Client: How does a binder grip a surface that mixes greasy, proline-rich loops with charged strands? My target is a bacterial spore germination immunoglobulin-like domain-containing protein from unclassified candidate division NC10.

Target: MRRRDRCLWLVVMLALVGASCEYRAPDLPKLPAGIQVDGPPHLRVAVVNPSKRPLAPNELPPLTRAGSRWDYSVQFTDTGGVGVQFREVQATVRSLTGITGARTIPLPSRVEPQGTTPIGIDATLSTSNPETPGNLTGVQELVFLGQDDSGRPVRVFVRVPLE

Starting minibinder, 90 residues: MTLQEKFEKALEEKRNEKGSPGEKVAKKVMKKLKTEEKREKFVQNMYEAFLNYMELYQIEDEEKAAEQFLYQTLGELDQGYYYDFLKDVL

Consultant: It has to cover nonpolar side chains while finding partners for the polar groups it buries. All structures and outcomes here are computed, not measured.

Client: The first trial pairs E36A and N52D, both in binder helix 3.

Consultant: Predicted binding is much weaker. A36 loses a salt bridge to target R2. D52 forms one with target R94, but gives up asparagine's hydrogen bond to the target's S95 backbone. Either loss could matter.

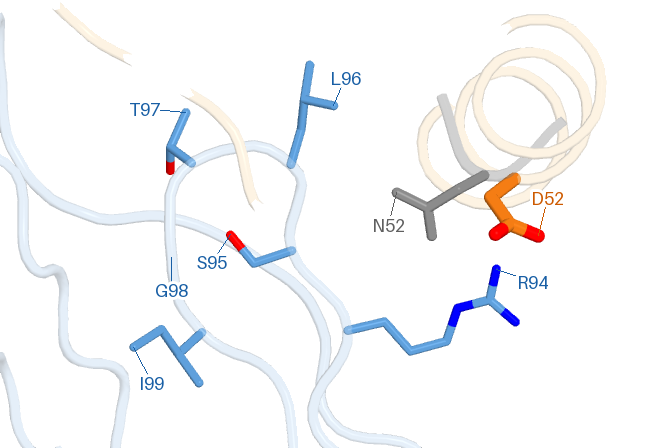
N52D near target R94 and S95, with the old side chain gray, the new orange and the target blue. Only one of the repeated predictions is pictured each time, with dashes for its possible hydrogen bonds; some don't hold up in repeat predictions, and the text doesn't count them.

Client: What about E12N in helix 1 with L70K in helix 4?

Consultant: Predicted binding is essentially unchanged. E12 only grazed target L10, and lysine gives up L70's packing on target L14, suggesting that this hydrophobic contact is dispensable.

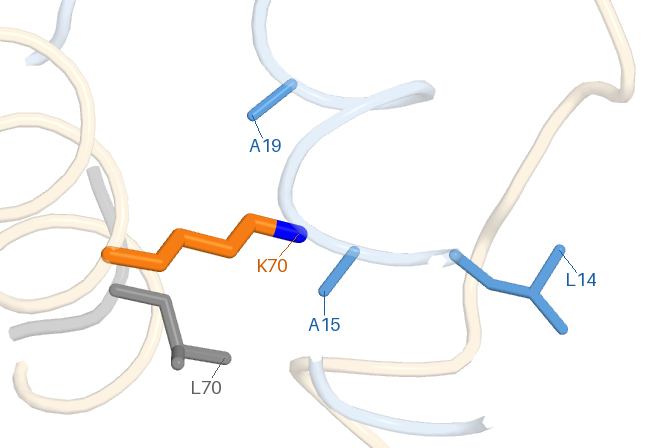
L70K beside target L14 and A15.

Client: And L74E with L77I, in helix 4?

Consultant: The modelled interaction stays about level. Glutamate drops L74's contact with target A15, while neither side chain at 77 engages the target steadily.

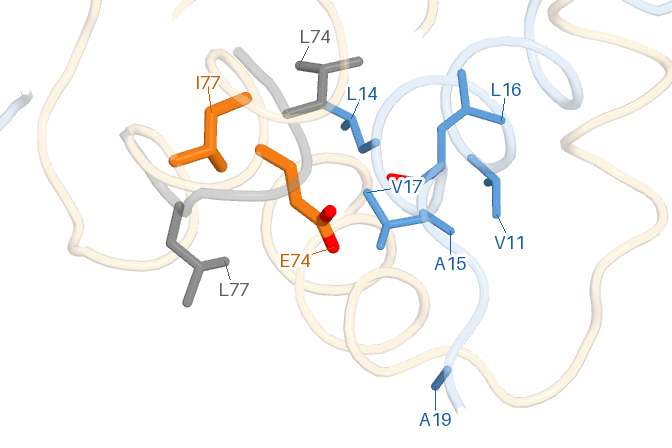
L74E and L77I near target L14 and A15.

Client: Next is E8K in helix 1, with N52Q.

Consultant: Predicted binding falls sharply, and no reliable pose emerges. E8 lay against target C7. Glutamine's extra carbon may misplace the amide that bonded to target R94 and S95, though the charge reversal could also be responsible.

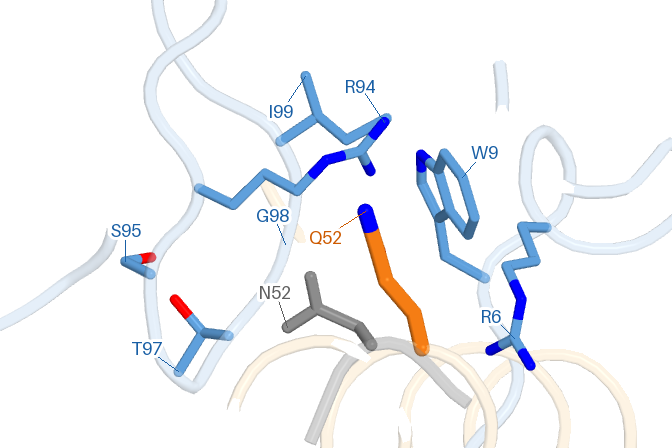
N52Q with target R94, S95 and G98.

Client: How do F42A in helix 3 and Q68D in helix 4 fare?

Consultant: The modelled interaction gets far weaker, leaving the placement uncertain. Alanine removes a ring that covered target L8 and V12. Q68 hydrogen-bonded to the target's D27 backbone between P26 and P29; aspartate is shorter and might be repelled by D27.

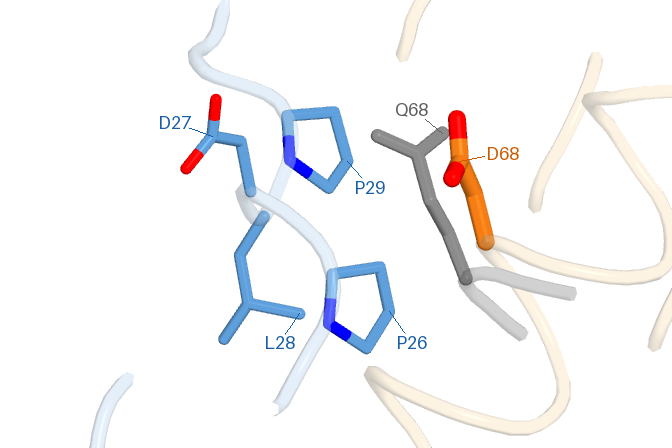
Q68D beside target P26, D27 and P29.

Client: Suppose Q58E, in the loop after helix 3, joins L70N.

Consultant: Predicted binding is reduced, although E58 gains a salt bridge to target R159 and a hydrogen bond to target Q36. N70 leaves target L14, but that loss was tolerated with lysine, which casts suspicion on E58.

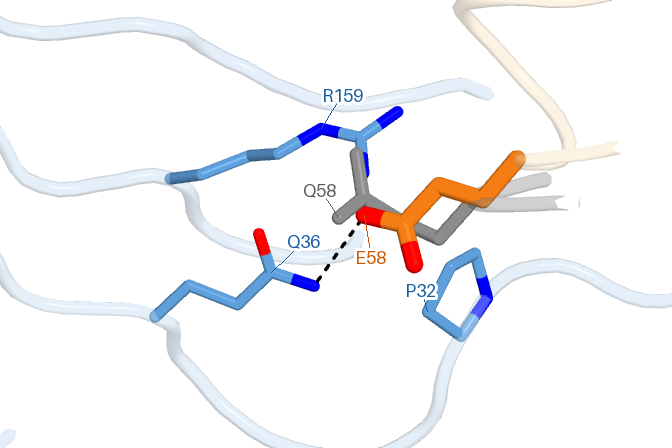
Q58E among target P32, Q36 and R159.

Client: And Q58E with Q68Y?

Consultant: Again, predicted binding is weaker. E58 makes the same new bonds, but tyrosine loses Q68's hold on the target's D27 backbone and neighboring prolines, with no lasting replacement.

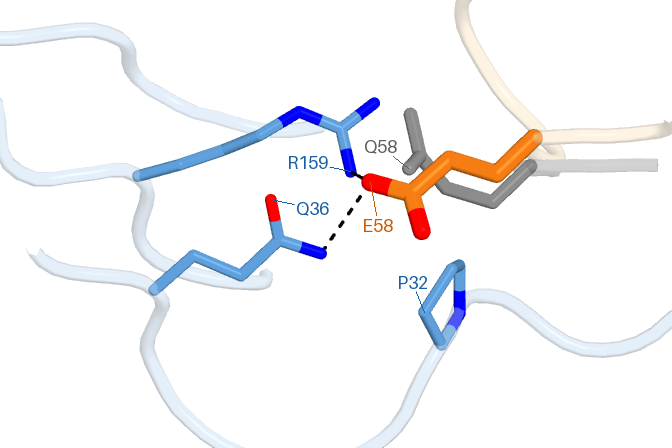
Q58E with target Q36 and R159.

Client: What of A26V in helix 2 and Y81V in the loop after helix 4?

Consultant: Little changes in predicted binding. V26 loses alanine's contact with target L16, and V81 merely brushes target T132, whereas tyrosine rested on target L96 and T97. Neither original contact seems essential.

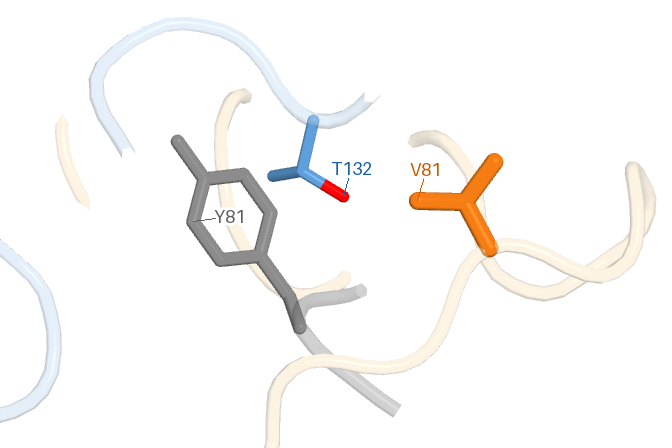
Y81V near target T132.

Client: Then E40N and Y57F, both in helix 3?

Consultant: Predicted binding holds steady despite losing E40's salt bridge to target R4. Phenylalanine keeps tyrosine's packing against target P29, K30, L31 and L96, so the hydroxyl appears unnecessary.

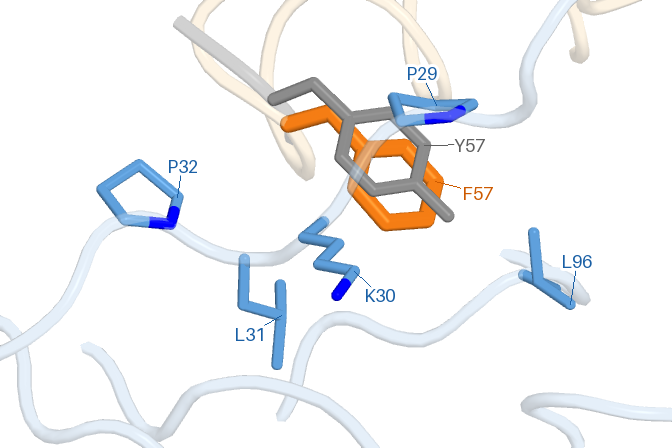
Y57F against target P29, K30, L31 and L96.

Client: How about Q58E with Y81E?

Consultant: The modelled interaction gets weaker. E81 leaves target L96 and T97 and only skims N129, while E58 again pairs with target R159. Every trial containing Q58E has lost ground, so that salt bridge may not repay the cost of stripping water from the charges, though the swap never appears alone.

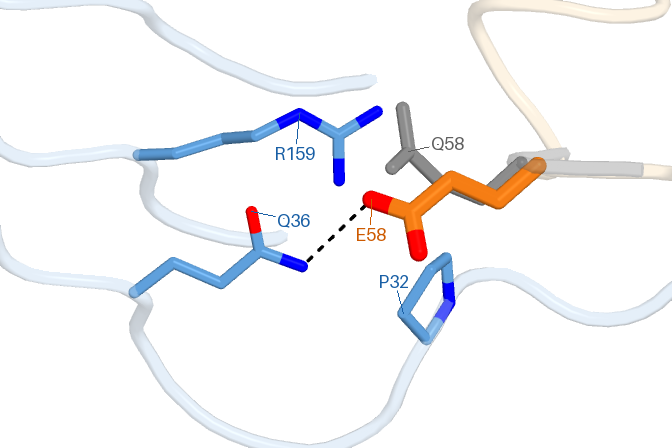
Q58E beside target P32, Q36 and R159.

Client: And E40M with Y81T?

Consultant: Predicted binding is about the same. Methionine loses the salt bridge to target R4, which again looks expendable, and T81 settles against target N129. The baseline is still the starting design.

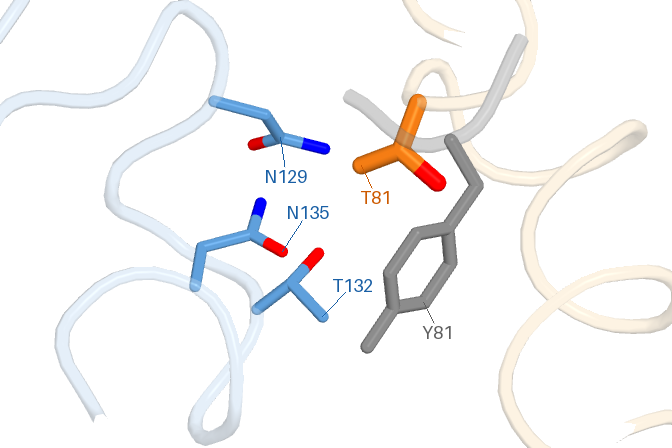
Y81T near target N129 and T132.

Client: What happens with E5D in helix 1 and Y57W?

Consultant: Predicted binding is greatly reduced, with no trustworthy pose. E5 had no stable target contact, so the likelier cause is tryptophan, perhaps too bulky for the space by target P29 and L31 that accepts tyrosine or phenylalanine.

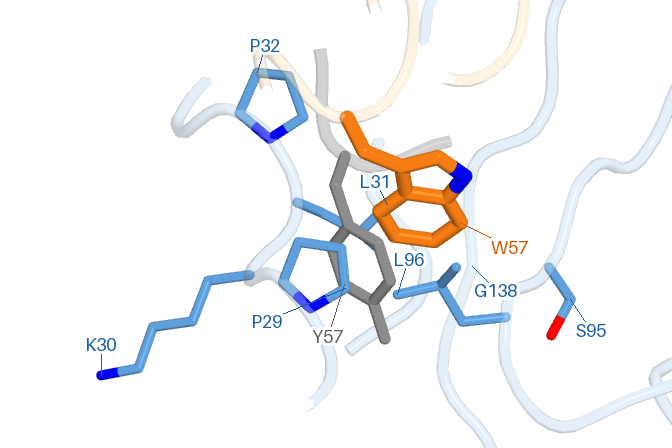
Y57W with target P29, L31 and L96.

Client: Now A26L with Y81E.

Consultant: Predicted binding is stronger, and this becomes the baseline. The pose shifts: E81 hydrogen-bonds to target N129 and T132, and binder Y83 meets target T97. L26 has no steady target contact, and binder L11 and R15 release the target's hydrophobic N-terminal stretch. Y81E accompanied a loss earlier, so its value may depend on the pose.

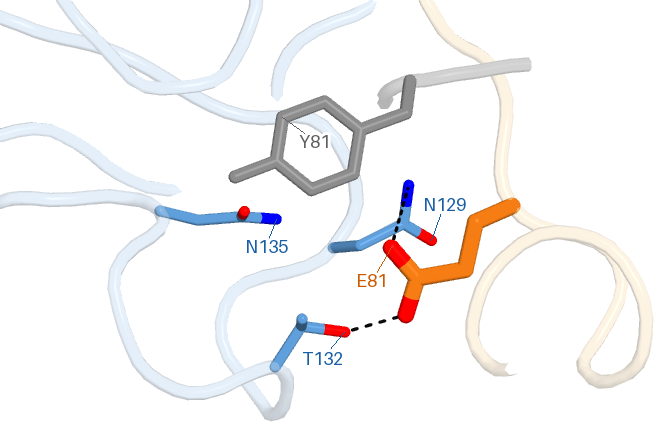
Y81E near target N129 and T132.

Client: From that baseline, what do the loop swaps E81Y and Y82R do?

Consultant: The modelled interaction gets stronger, so both carry forward. The restored tyrosine now lies against target N129 and T132, hydrogen-bonding to the latter. Y82 only grazed target N129, whereas R82 makes a backbone hydrogen bond with it. Binder Y83 reaches target L96, and binder D84 bonds to target T127. This better-seated loop may outweigh binder N52's lost contacts with target R94 and G98.

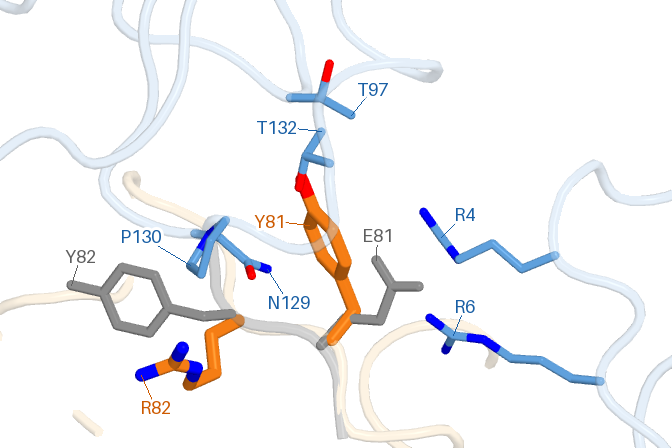
E81Y and Y82R near target N129, P130 and T132.

Client: And E17R, in the loop after helix 1, with E55L in helix 3?

Consultant: Predicted binding is improved, giving a new baseline. Leucine removes a negative charge near target E141, packs on target R94 and keeps the backbone hydrogen bond to target R159. Binder N52 also regains its bond to R94. Position 17 has no steady contact either way, so relieved repulsion and added packing at 55 are the likelier explanation.

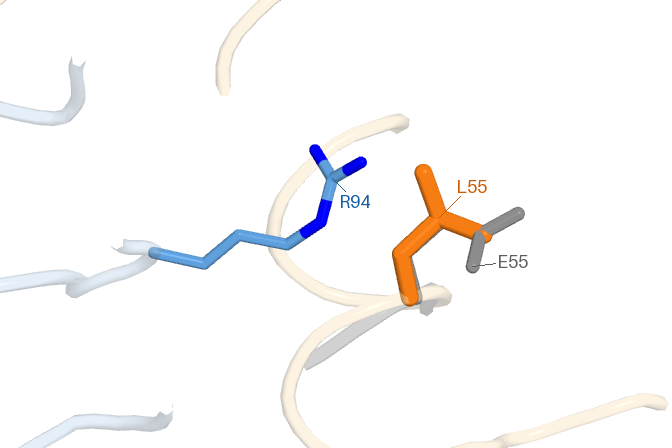
E55L beside target R94.

Client: What about Y53L in helix 3 with Q72W in helix 4?

Consultant: Predicted binding is far weaker, and no dependable pose remains. Y53 covered target P29 and L96, while Q72 fitted against target L28 and L96. Leucine may leave a gap, or tryptophan may crowd the site.

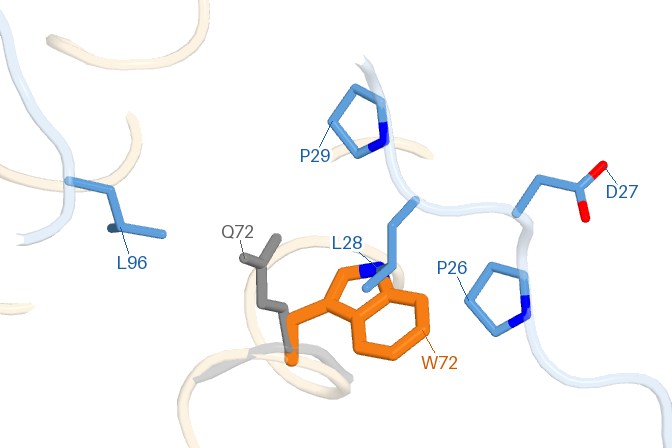
Q72W near target L28 and L96.

Client: Which design comes out best overall?

Consultant: The baseline carrying E17R, A26L, E55L and Y82R, with position 81 back to tyrosine. Its predicted binding is much stronger than the start's, and its interface is confidently modelled.

Final sequence: MTLQEKFEKALEEKRNRKGSPGEKVLKKVMKKLKTEEKREKFVQNMYEAFLNYMLLYQIEDEEKAAEQFLYQTLGELDQGYRYDFLKDVL

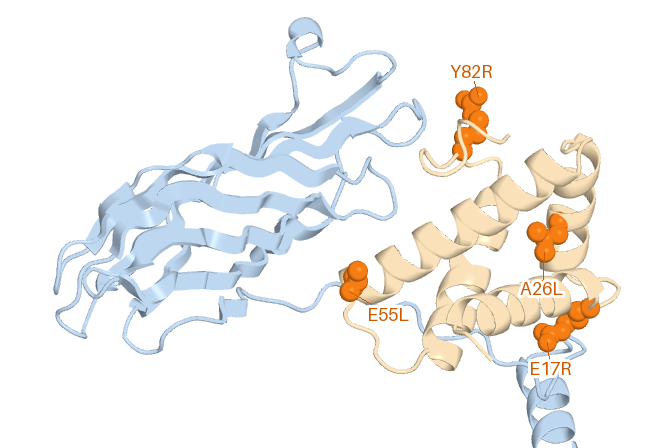
The final complex, with the target pale blue, the binder pale orange and side chains differing from the start as orange spheres.

Client: So what does this target want?

Consultant: The predictions favor a nonpolar core over target P29, L31 and L96, built from binder Y53, L56 and a tyrosine or phenylalanine at 57, with leucine at 55 against target R94. Around it they favor neutral amides at binder 52, 58 and 68, and Y71 and Q72 against target L28. The binder's 81–84 loop should supply hydrogen bonds to target T127, S128, N129 and T132. Contacts with the target's N-terminal stretch, from R2 to L16, appear dispensable.

Since the swaps came in pairs, the cautions are inferences: avoid tryptophan at 57 or 72, shrinking Y53, replacing N52 or Q68, and acids at 55 or 58, even where a salt bridge is on offer.